# Fitting a helical minibinder to an acidic, partly nonpolar surface

How can a binder cover nonpolar patches that lie among charged groups? Burying hydrocarbon is generally favorable, but carboxylates give up their water reluctantly unless offered another partner. This site on a pyridoxamine 5'-phosphate oxidase N-terminal domain-containing protein poses that problem to an 82-residue minibinder. All structures and binding outcomes here are computer predictions, with nothing measured in a laboratory.

Target sequence: MSTIPEKFADLFTVQKKAFAYLALVKKDGTPQVTPVWFDFDGMHIIINTARGRVKDKILHKHPKIALAIQDPDNAYRYIQVRGKVIAETEVGGYEMICQLNQKYHGNLNYPKRPEVRVTYEILPEHFSTMG

Starting binder: SEYAAQLRRAIRLAKYNFPDAKFTKAVDAIAKKYGLGEPYVPKAKMIKIAEEVIKEIKKMGNNQKSQVLIKLLESLIKALEK

The predicted pose of the binder on its target:
């Protein structure tokens, strides 16, 4: 059972607007790292993507993931999270990306597109910190 | 069920975004009143929980954070009513 280290809890807040650098492993073993928006509900890391994208396909089938969340105001301060996907849903998916848009861009006006938004919940299992 | 898990997540998100002791106590009381911690939660009870939590979120103010959380819960109610 892992709890966010208190000294790094600010990196999970809407005020910091930190990106998560999501590390995934494709089925052929190839790693992929991309920046993503994320939210935190006090227990789980929340990520939203469109159904059918590479991230969606990997997260759906390969639940072990890693994230790096770097302080946008101090490049030498970051937290690495290792964890697993424990849930996914399309219900409220558009509303969830709107919430993420509000965190990162200050408004709810995420463009509606002919896509299905999927929310993934990630349980943090291990943390490693610097700074 | 899947819906119960989503409702629990929405409640955790609300409590995290409104870290107010009075709000947390009210939301926890609603969850307990309708048995959200039980293995099986009827859809009618989940709708009641979501509706009452929306009322509590509205008390926290009319801002973009509250609007998003309300819409998330309303989307869940719609899904439950299908």

The binder's helix 1 lies across the target's strands and the loop around D41, while helix 4 follows the target from V91 to L108. Each mutant is made from the running best, initially the starting binder, and compared with it. All changes are in the binder, and they carry forward only when predicted affinity rises.

## Helix 1 against the strands and the acidic loop

What do A5R and Y16R do together? The binder's A5 has no steady partner, while Y16 rests against the target's F40, D41 and G42. Predicted affinity rises, and both changes are kept. R5 reaches target A87 and E121, and R16 hydrogen-bonds to the backbone of F40. Positive charge plausibly suits these acidic surroundings, though neither change can be credited alone.

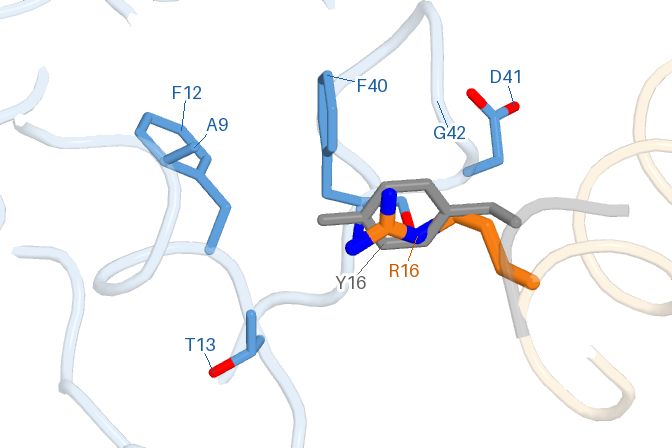
Y16R near target F40, D41 and G42, with the old side chain gray, the new one orange and target residues blue. Here and below, any dashes link polar atoms that lie close in one sampled model; the text goes by what most predictions agree on, which may be fewer bonds.

How does the binder respond to Q6I with L69N? Q6 hydrogen-bonds to target T89, and L69 in helix 4 grazes target Q99. The pair is computed to be favorable and joins the running best. I6 lies against T89 and V91, while N69 still only brushes Q99. A nonpolar fit at position 6 may be worth more than the hydrogen bond, although N69 could also contribute.

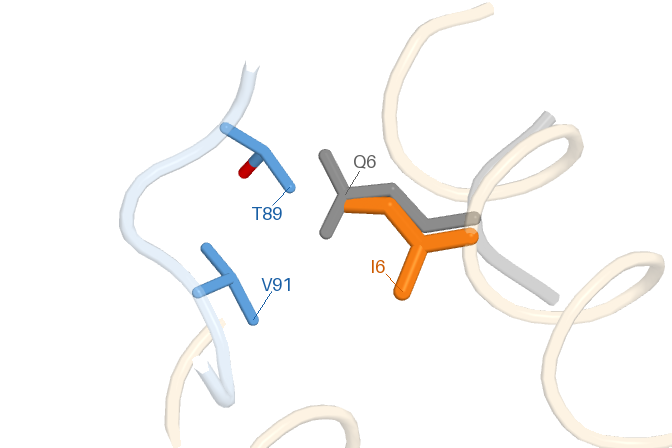
Q6I beside target T89 and V91.

What follows from R16N? The arginine forms a salt bridge with target D39 and a hydrogen bond to the F40 backbone. Predicted affinity falls. N16 bonds to the backbones of F40 and D41, but it is short and neutral, and those bonds probably cannot replace the charge pair.

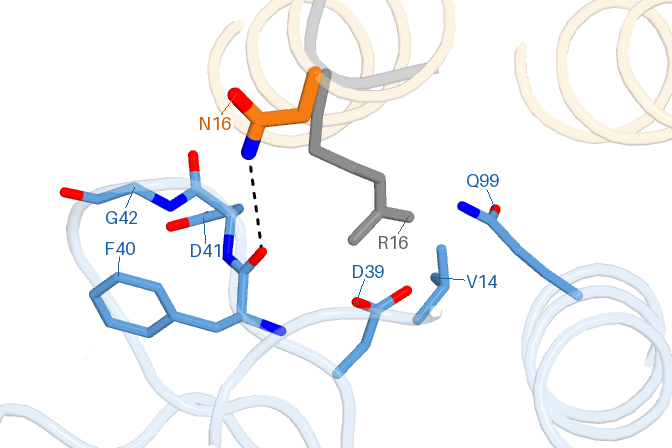
R16N beside target D39, F40 and D41.

What about I6A combined with N17L? I6 covers target T89 and V91, and N17 hydrogen-bonds to target Q99. This mutant is computed to be unfavorable. A6 scarcely reaches V91, and L17 finds no lasting partner. The lost packing, the lost hydrogen bond or both could be responsible.

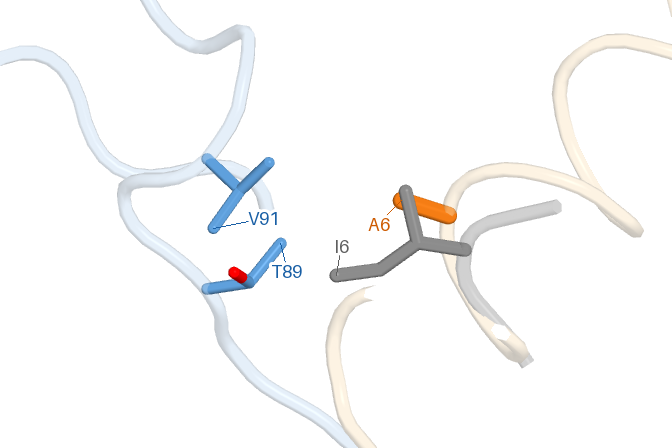
I6A beside target T89 and V91.

How do R9T and R12N fare? R9 touches target I46 and pairs with E121, while R12 pairs with target D41, touches M43 and hydrogen-bonds to H44. Predicted affinity is about level, so the arginines stay. T9 hydrogen-bonds to E121 and N12 still meets D41. The original salt bridges may gain little over their cost in lost hydration.

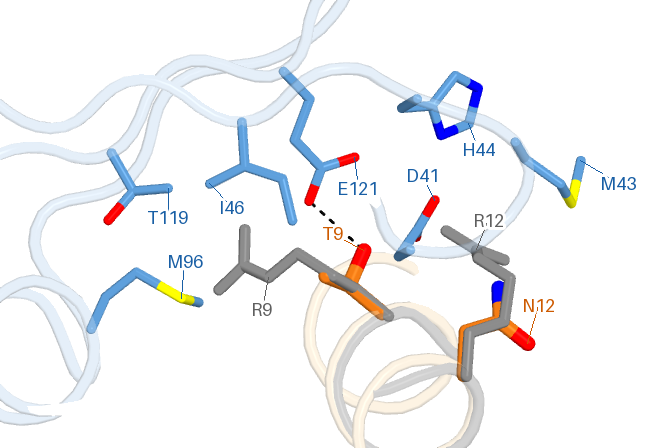
R9T and R12N among target D41, M43, H44, I46 and E121.

What is the effect of R5K? The arginine lies against target A87 and E121. The change is computed to be unfavorable. K5 leaves both partners and hydrogen-bonds to the backbone of target I86. Since the charge is the same, arginine's reach or its broad, flat tip probably matters here.

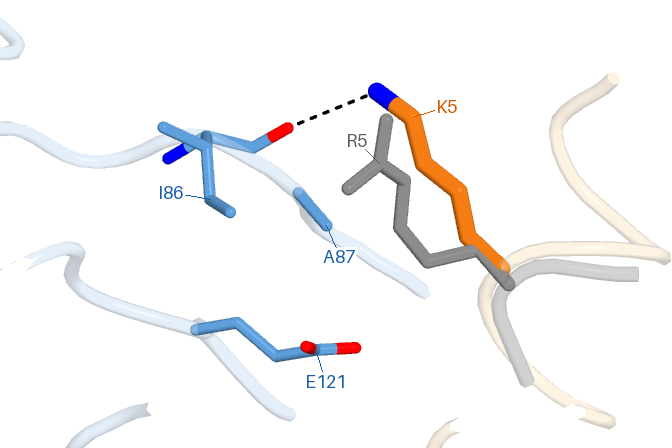
R5K near target I86, A87 and E121.

## Along the target's helix

What happens with N69Y? The asparagine makes only glancing contact with target Q99. Predicted affinity falls. Y69 both presses against Q99 and hydrogen-bonds to it, but binder V68 loses Q99 and binder L13 loses target I46. The bulky ring may gain its own contacts at the expense of others.

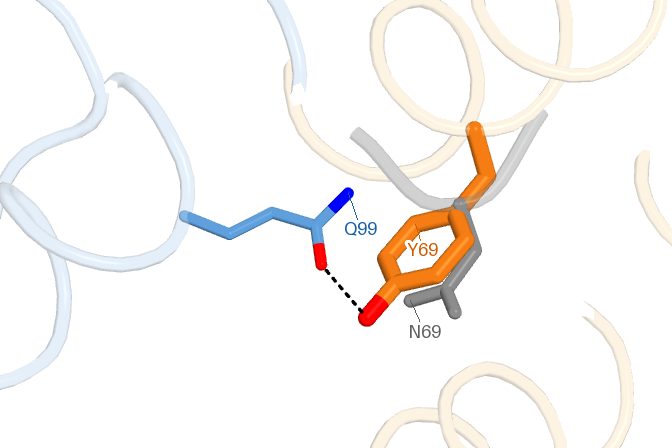
N69Y beside target Q99.

Where do L13M and Y40K lead? L13 sits against target D41, I46 and M96, whereas the binder's Y40, in a loop, has no steady target contact. The combination is computed to be unfavorable. M13 keeps D41 and M96 but loses I46, and K40 gains no partner. Branched leucine may fill this spot better, though an effect of the loop change cannot be excluded.

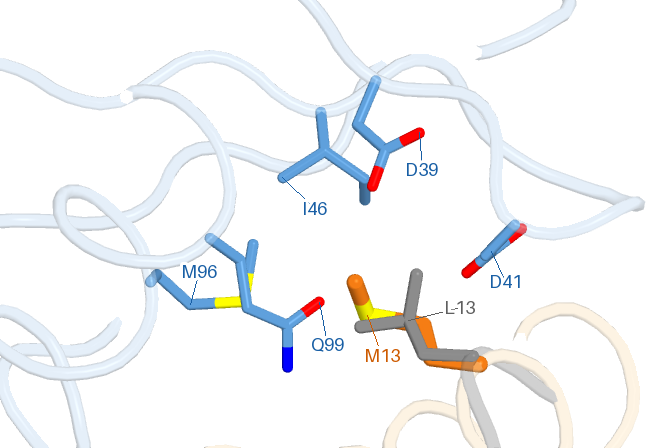
L13M among target D41, I46 and M96.

What comes of pairing R5Y with L13S? R5 contacts target A87 and E121, and L13 contacts target D41, I46 and M96. Predicted affinity falls sharply. The binder cannot be placed reliably, so its new contacts are unknown. Removing a positive charge and a central nonpolar side chain together may leave helix 1 poorly anchored.

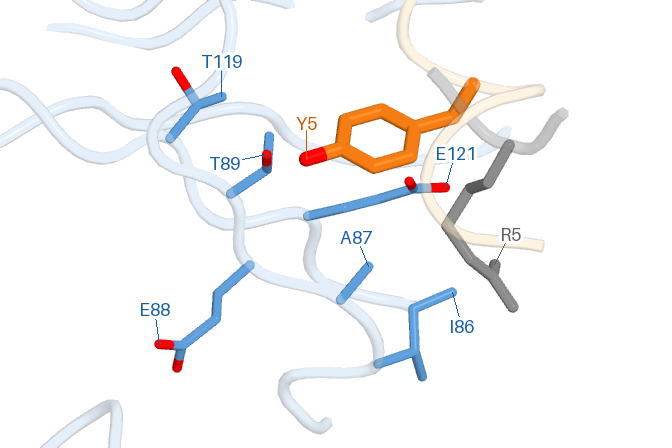
R5Y with target A87, T89 and E121.

How do Q64E and S75I affect helix 4? Q64 touches target L108 and hydrogen-bonds to its backbone, while S75 hydrogen-bonds to target E95. Predicted affinity hardly moves, and neither change is kept. Both bonds disappear, but E64 still touches L108 and I75 settles against target G92 and E95. The added packing may offset the polar losses.

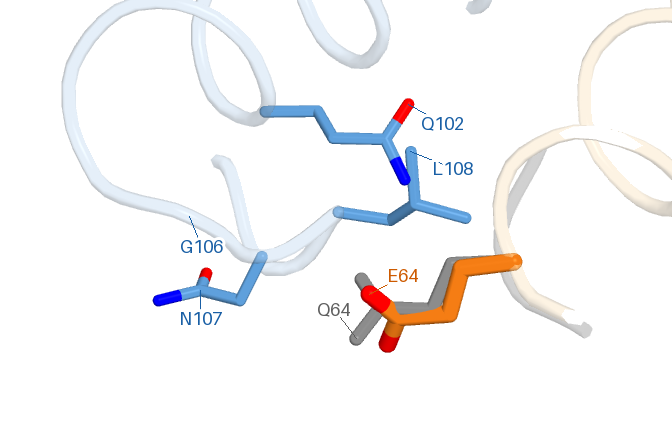
Q64E near target Q102, N107 and L108.

What does L72M do? The leucine meets target G92, E95 and M96. Predicted affinity rises, and M72 enters the running best. It lies against E95 and M96, while binder R5 gains a salt bridge to target E121, binder L13 reaches target Q99, and binder R12 switches its salt bridge from target D41 to D39. Position 72 gains no new partner, so flexible methionine may help by letting both helices settle differently.

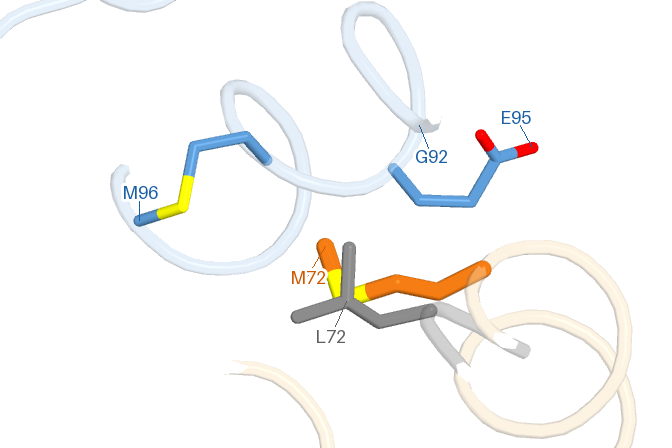
L72M beside target G92, E95 and M96.

And if I6E accompanies M72L? I6 rests on target T89 and V91, and M72 on target E95 and M96. The mutant is computed to be strongly unfavorable. E6 keeps only T89, and L72 touches G92 and E95 without M96. Undoing the methionine probably explains part of the loss, and a carboxylate beside V91 on an acidic target may add to it.

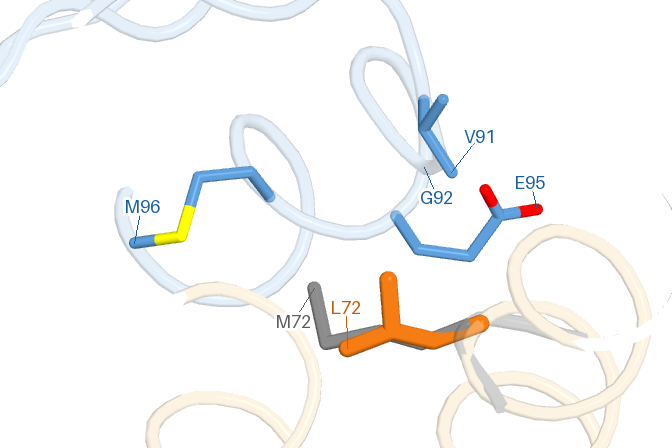
M72L near target V91, G92, E95 and M96.

## The flanks of the two binder helices

How does R16K compare? In the running best, R16 touches target V14 and forms a salt bridge with D39. Predicted affinity falls steeply. K16 keeps that bridge and bonds to the target's F40 backbone, but V14 is lost, as is the bond from binder Q64 to target N109. Charge alone appears insufficient, and arginine's shape may help position the wider interface.

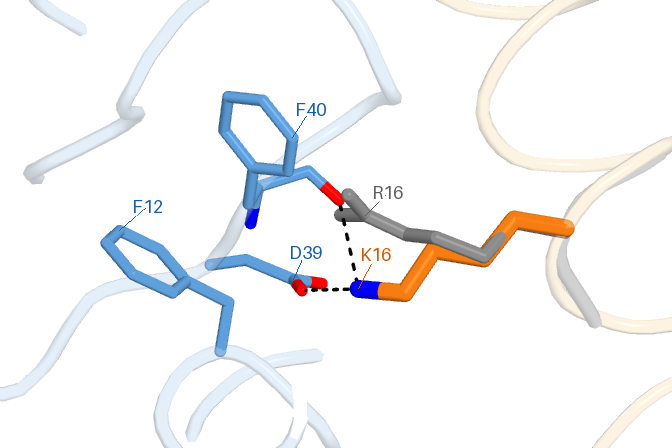
R16K near target F12, D39 and F40, with the old binder laid onto the new pose.

What does S75E bring? The serine now only skims target V91, G92 and E95. Predicted affinity is essentially unchanged, so S75 stays. E75 rests against G92, and binder A79 gains contact with V91. This position may be exposed enough for a carboxylate to remain hydrated.

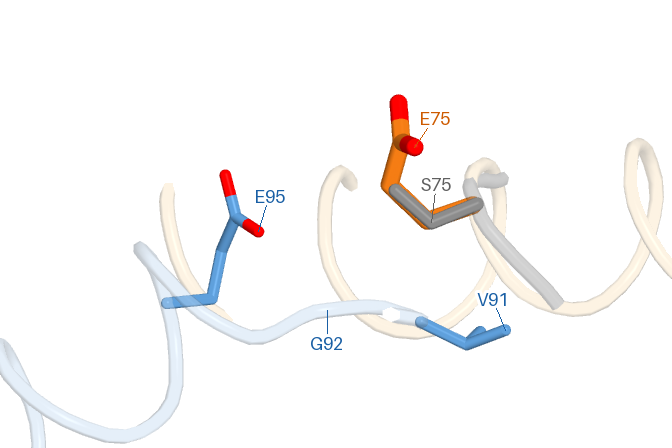
S75E beside target V91, G92 and E95.

What happens when N17L is made alone? N17 hydrogen-bonds to target Q99. The change is computed to be highly unfavorable. L17 has no stable contact, the binder shifts, and binder R12, L13 and R16 lose their respective contacts with target D39, Q99 and V14. The amide's hydrogen bond probably helps hold helix 1 in register.

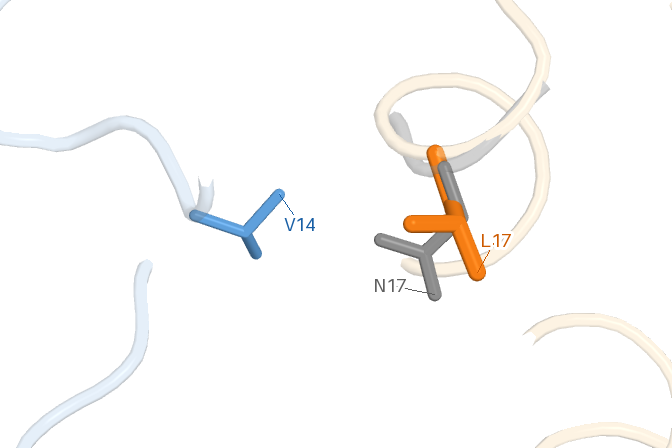
N17L near target V14, with the old binder laid onto the new pose.

How does S66T turn out? The serine in helix 4 makes no regular contact with the target. The change is computed to be about neutral and is left behind. T66 has no steady partner either, so its extra methyl group presumably has little to act on.

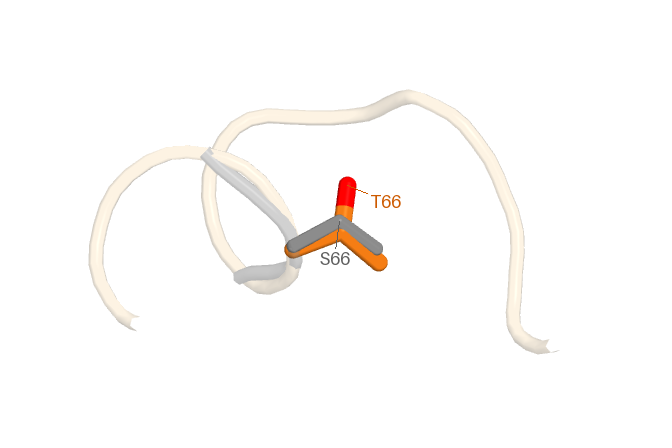
S66T, with no target residue close enough to be drawn.

What results from S75N with A79M? S75 lightly touches target V91, G92 and E95, and A79 just reaches V91. Predicted affinity falls. N75 hydrogen-bonds to E95 and M79 lies against V91, but binder L76 loses V91 and binder M72 loses target M96. The larger pair may displace packing that was worth more.

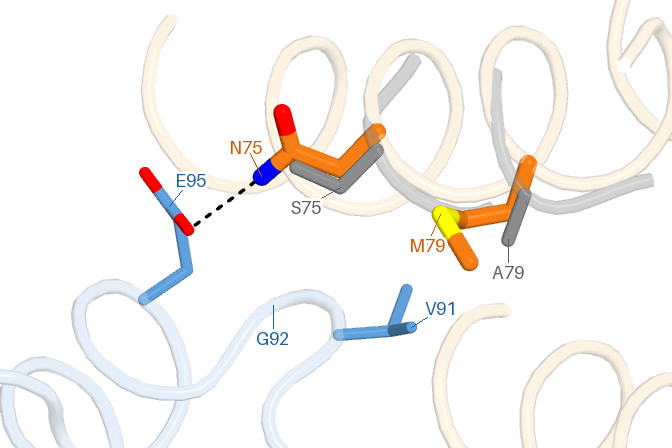
S75N and A79M beside target V91, G92 and E95.

What does Q64E do by itself? Q64 now touches target L108 and hydrogen-bonds to N109. The change is computed to be unfavorable. E64 keeps L108 but loses the bond, and its negative charge may suit this target poorly. The earlier neutral result could reflect compensation by S75I or the different contacts before M72 was present.

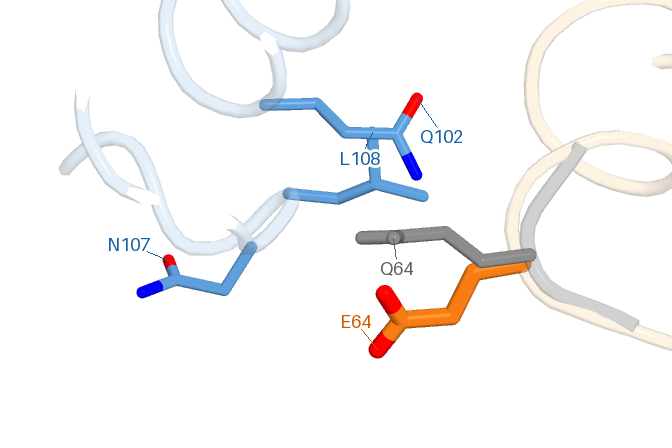
Q64E near target Q102, N107 and L108, with the old binder laid onto the new pose.

How do R16L and K71R work together? R16 meets target V14 and pairs with D39, while K71 lies against target E95. Predicted affinity falls a long way. L16 touches only target D41, and R71 merely brushes Y94, E95 and C98. Losing R16 is a likely cause, given the other replacements there, but the share due to K71R is unknown.

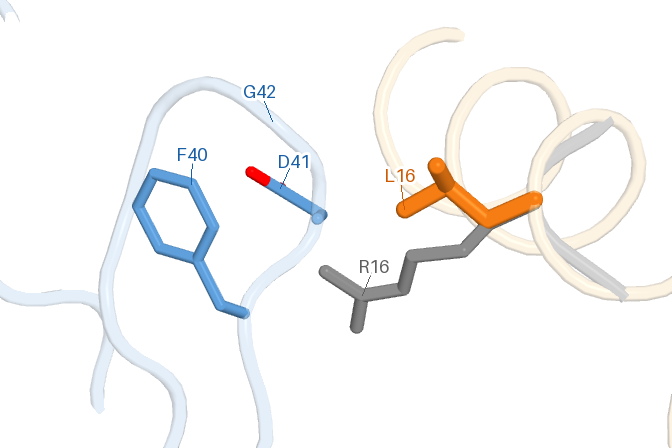
R16L near target F40, D41 and G42, with the old binder laid onto the new pose.

## The whole interface

The best design overall is the L72M mutant, which also carries A5R, Q6I, Y16R and L69N. Its predicted affinity is far above that of the starting binder, and its interface is modelled with confidence.

Final binder: SEYARILRRAIRLAKRNFPDAKFTKAVDAIAKKYGLGEPYVPKAKMIKIAEEVIKEIKKMGNNQKSQVNIKMLESLIKALEK

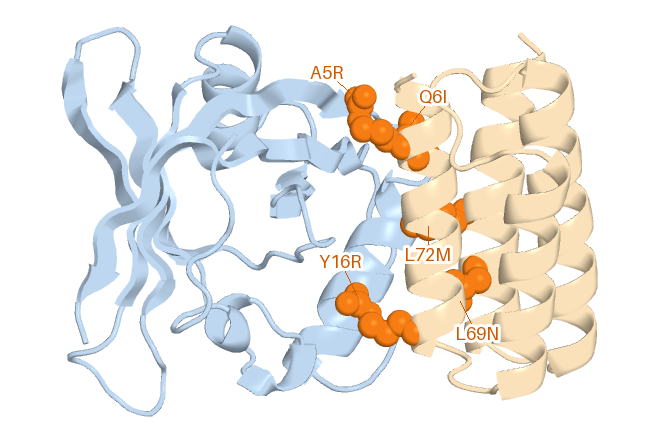
The final complex, with the target pale blue, the binder pale orange and side chains that differ from the start as orange spheres.

What does this target want from a binder? The predictions favor a nonpolar center, with binder I6 against target T89 and V91, binder L13 against target M96 and Q99, and binder M72 against target E95 and M96. Of these, only position 72 is tested alone. Binder V68 and L76 extend the packing to target L108 and V91.

Around that center, the predictions favor arginine at binder positions 5 and 16, facing target E121 and D39, and lysine substitutes at neither. Binder R9 and R12 also form salt bridges, but they tolerate joint replacement by smaller polar residues. Neutral amides suit the hydrogen-bonding positions: binder N17 and N69 toward target Q99, and binder Q64 toward target N109. Binder positions 66 and 75 allow some variation.

The predictions argue most clearly against replacing binder R16 or putting leucine in place of N17. They also disfavor tyrosine at 69 and glutamate alone at 64. Combined changes suggest avoiding a small or acidic residue at 6, a small polar one at 13, and added bulk at 75 and 79 together. A new contact is best judged alongside whatever it displaces elsewhere in the interface.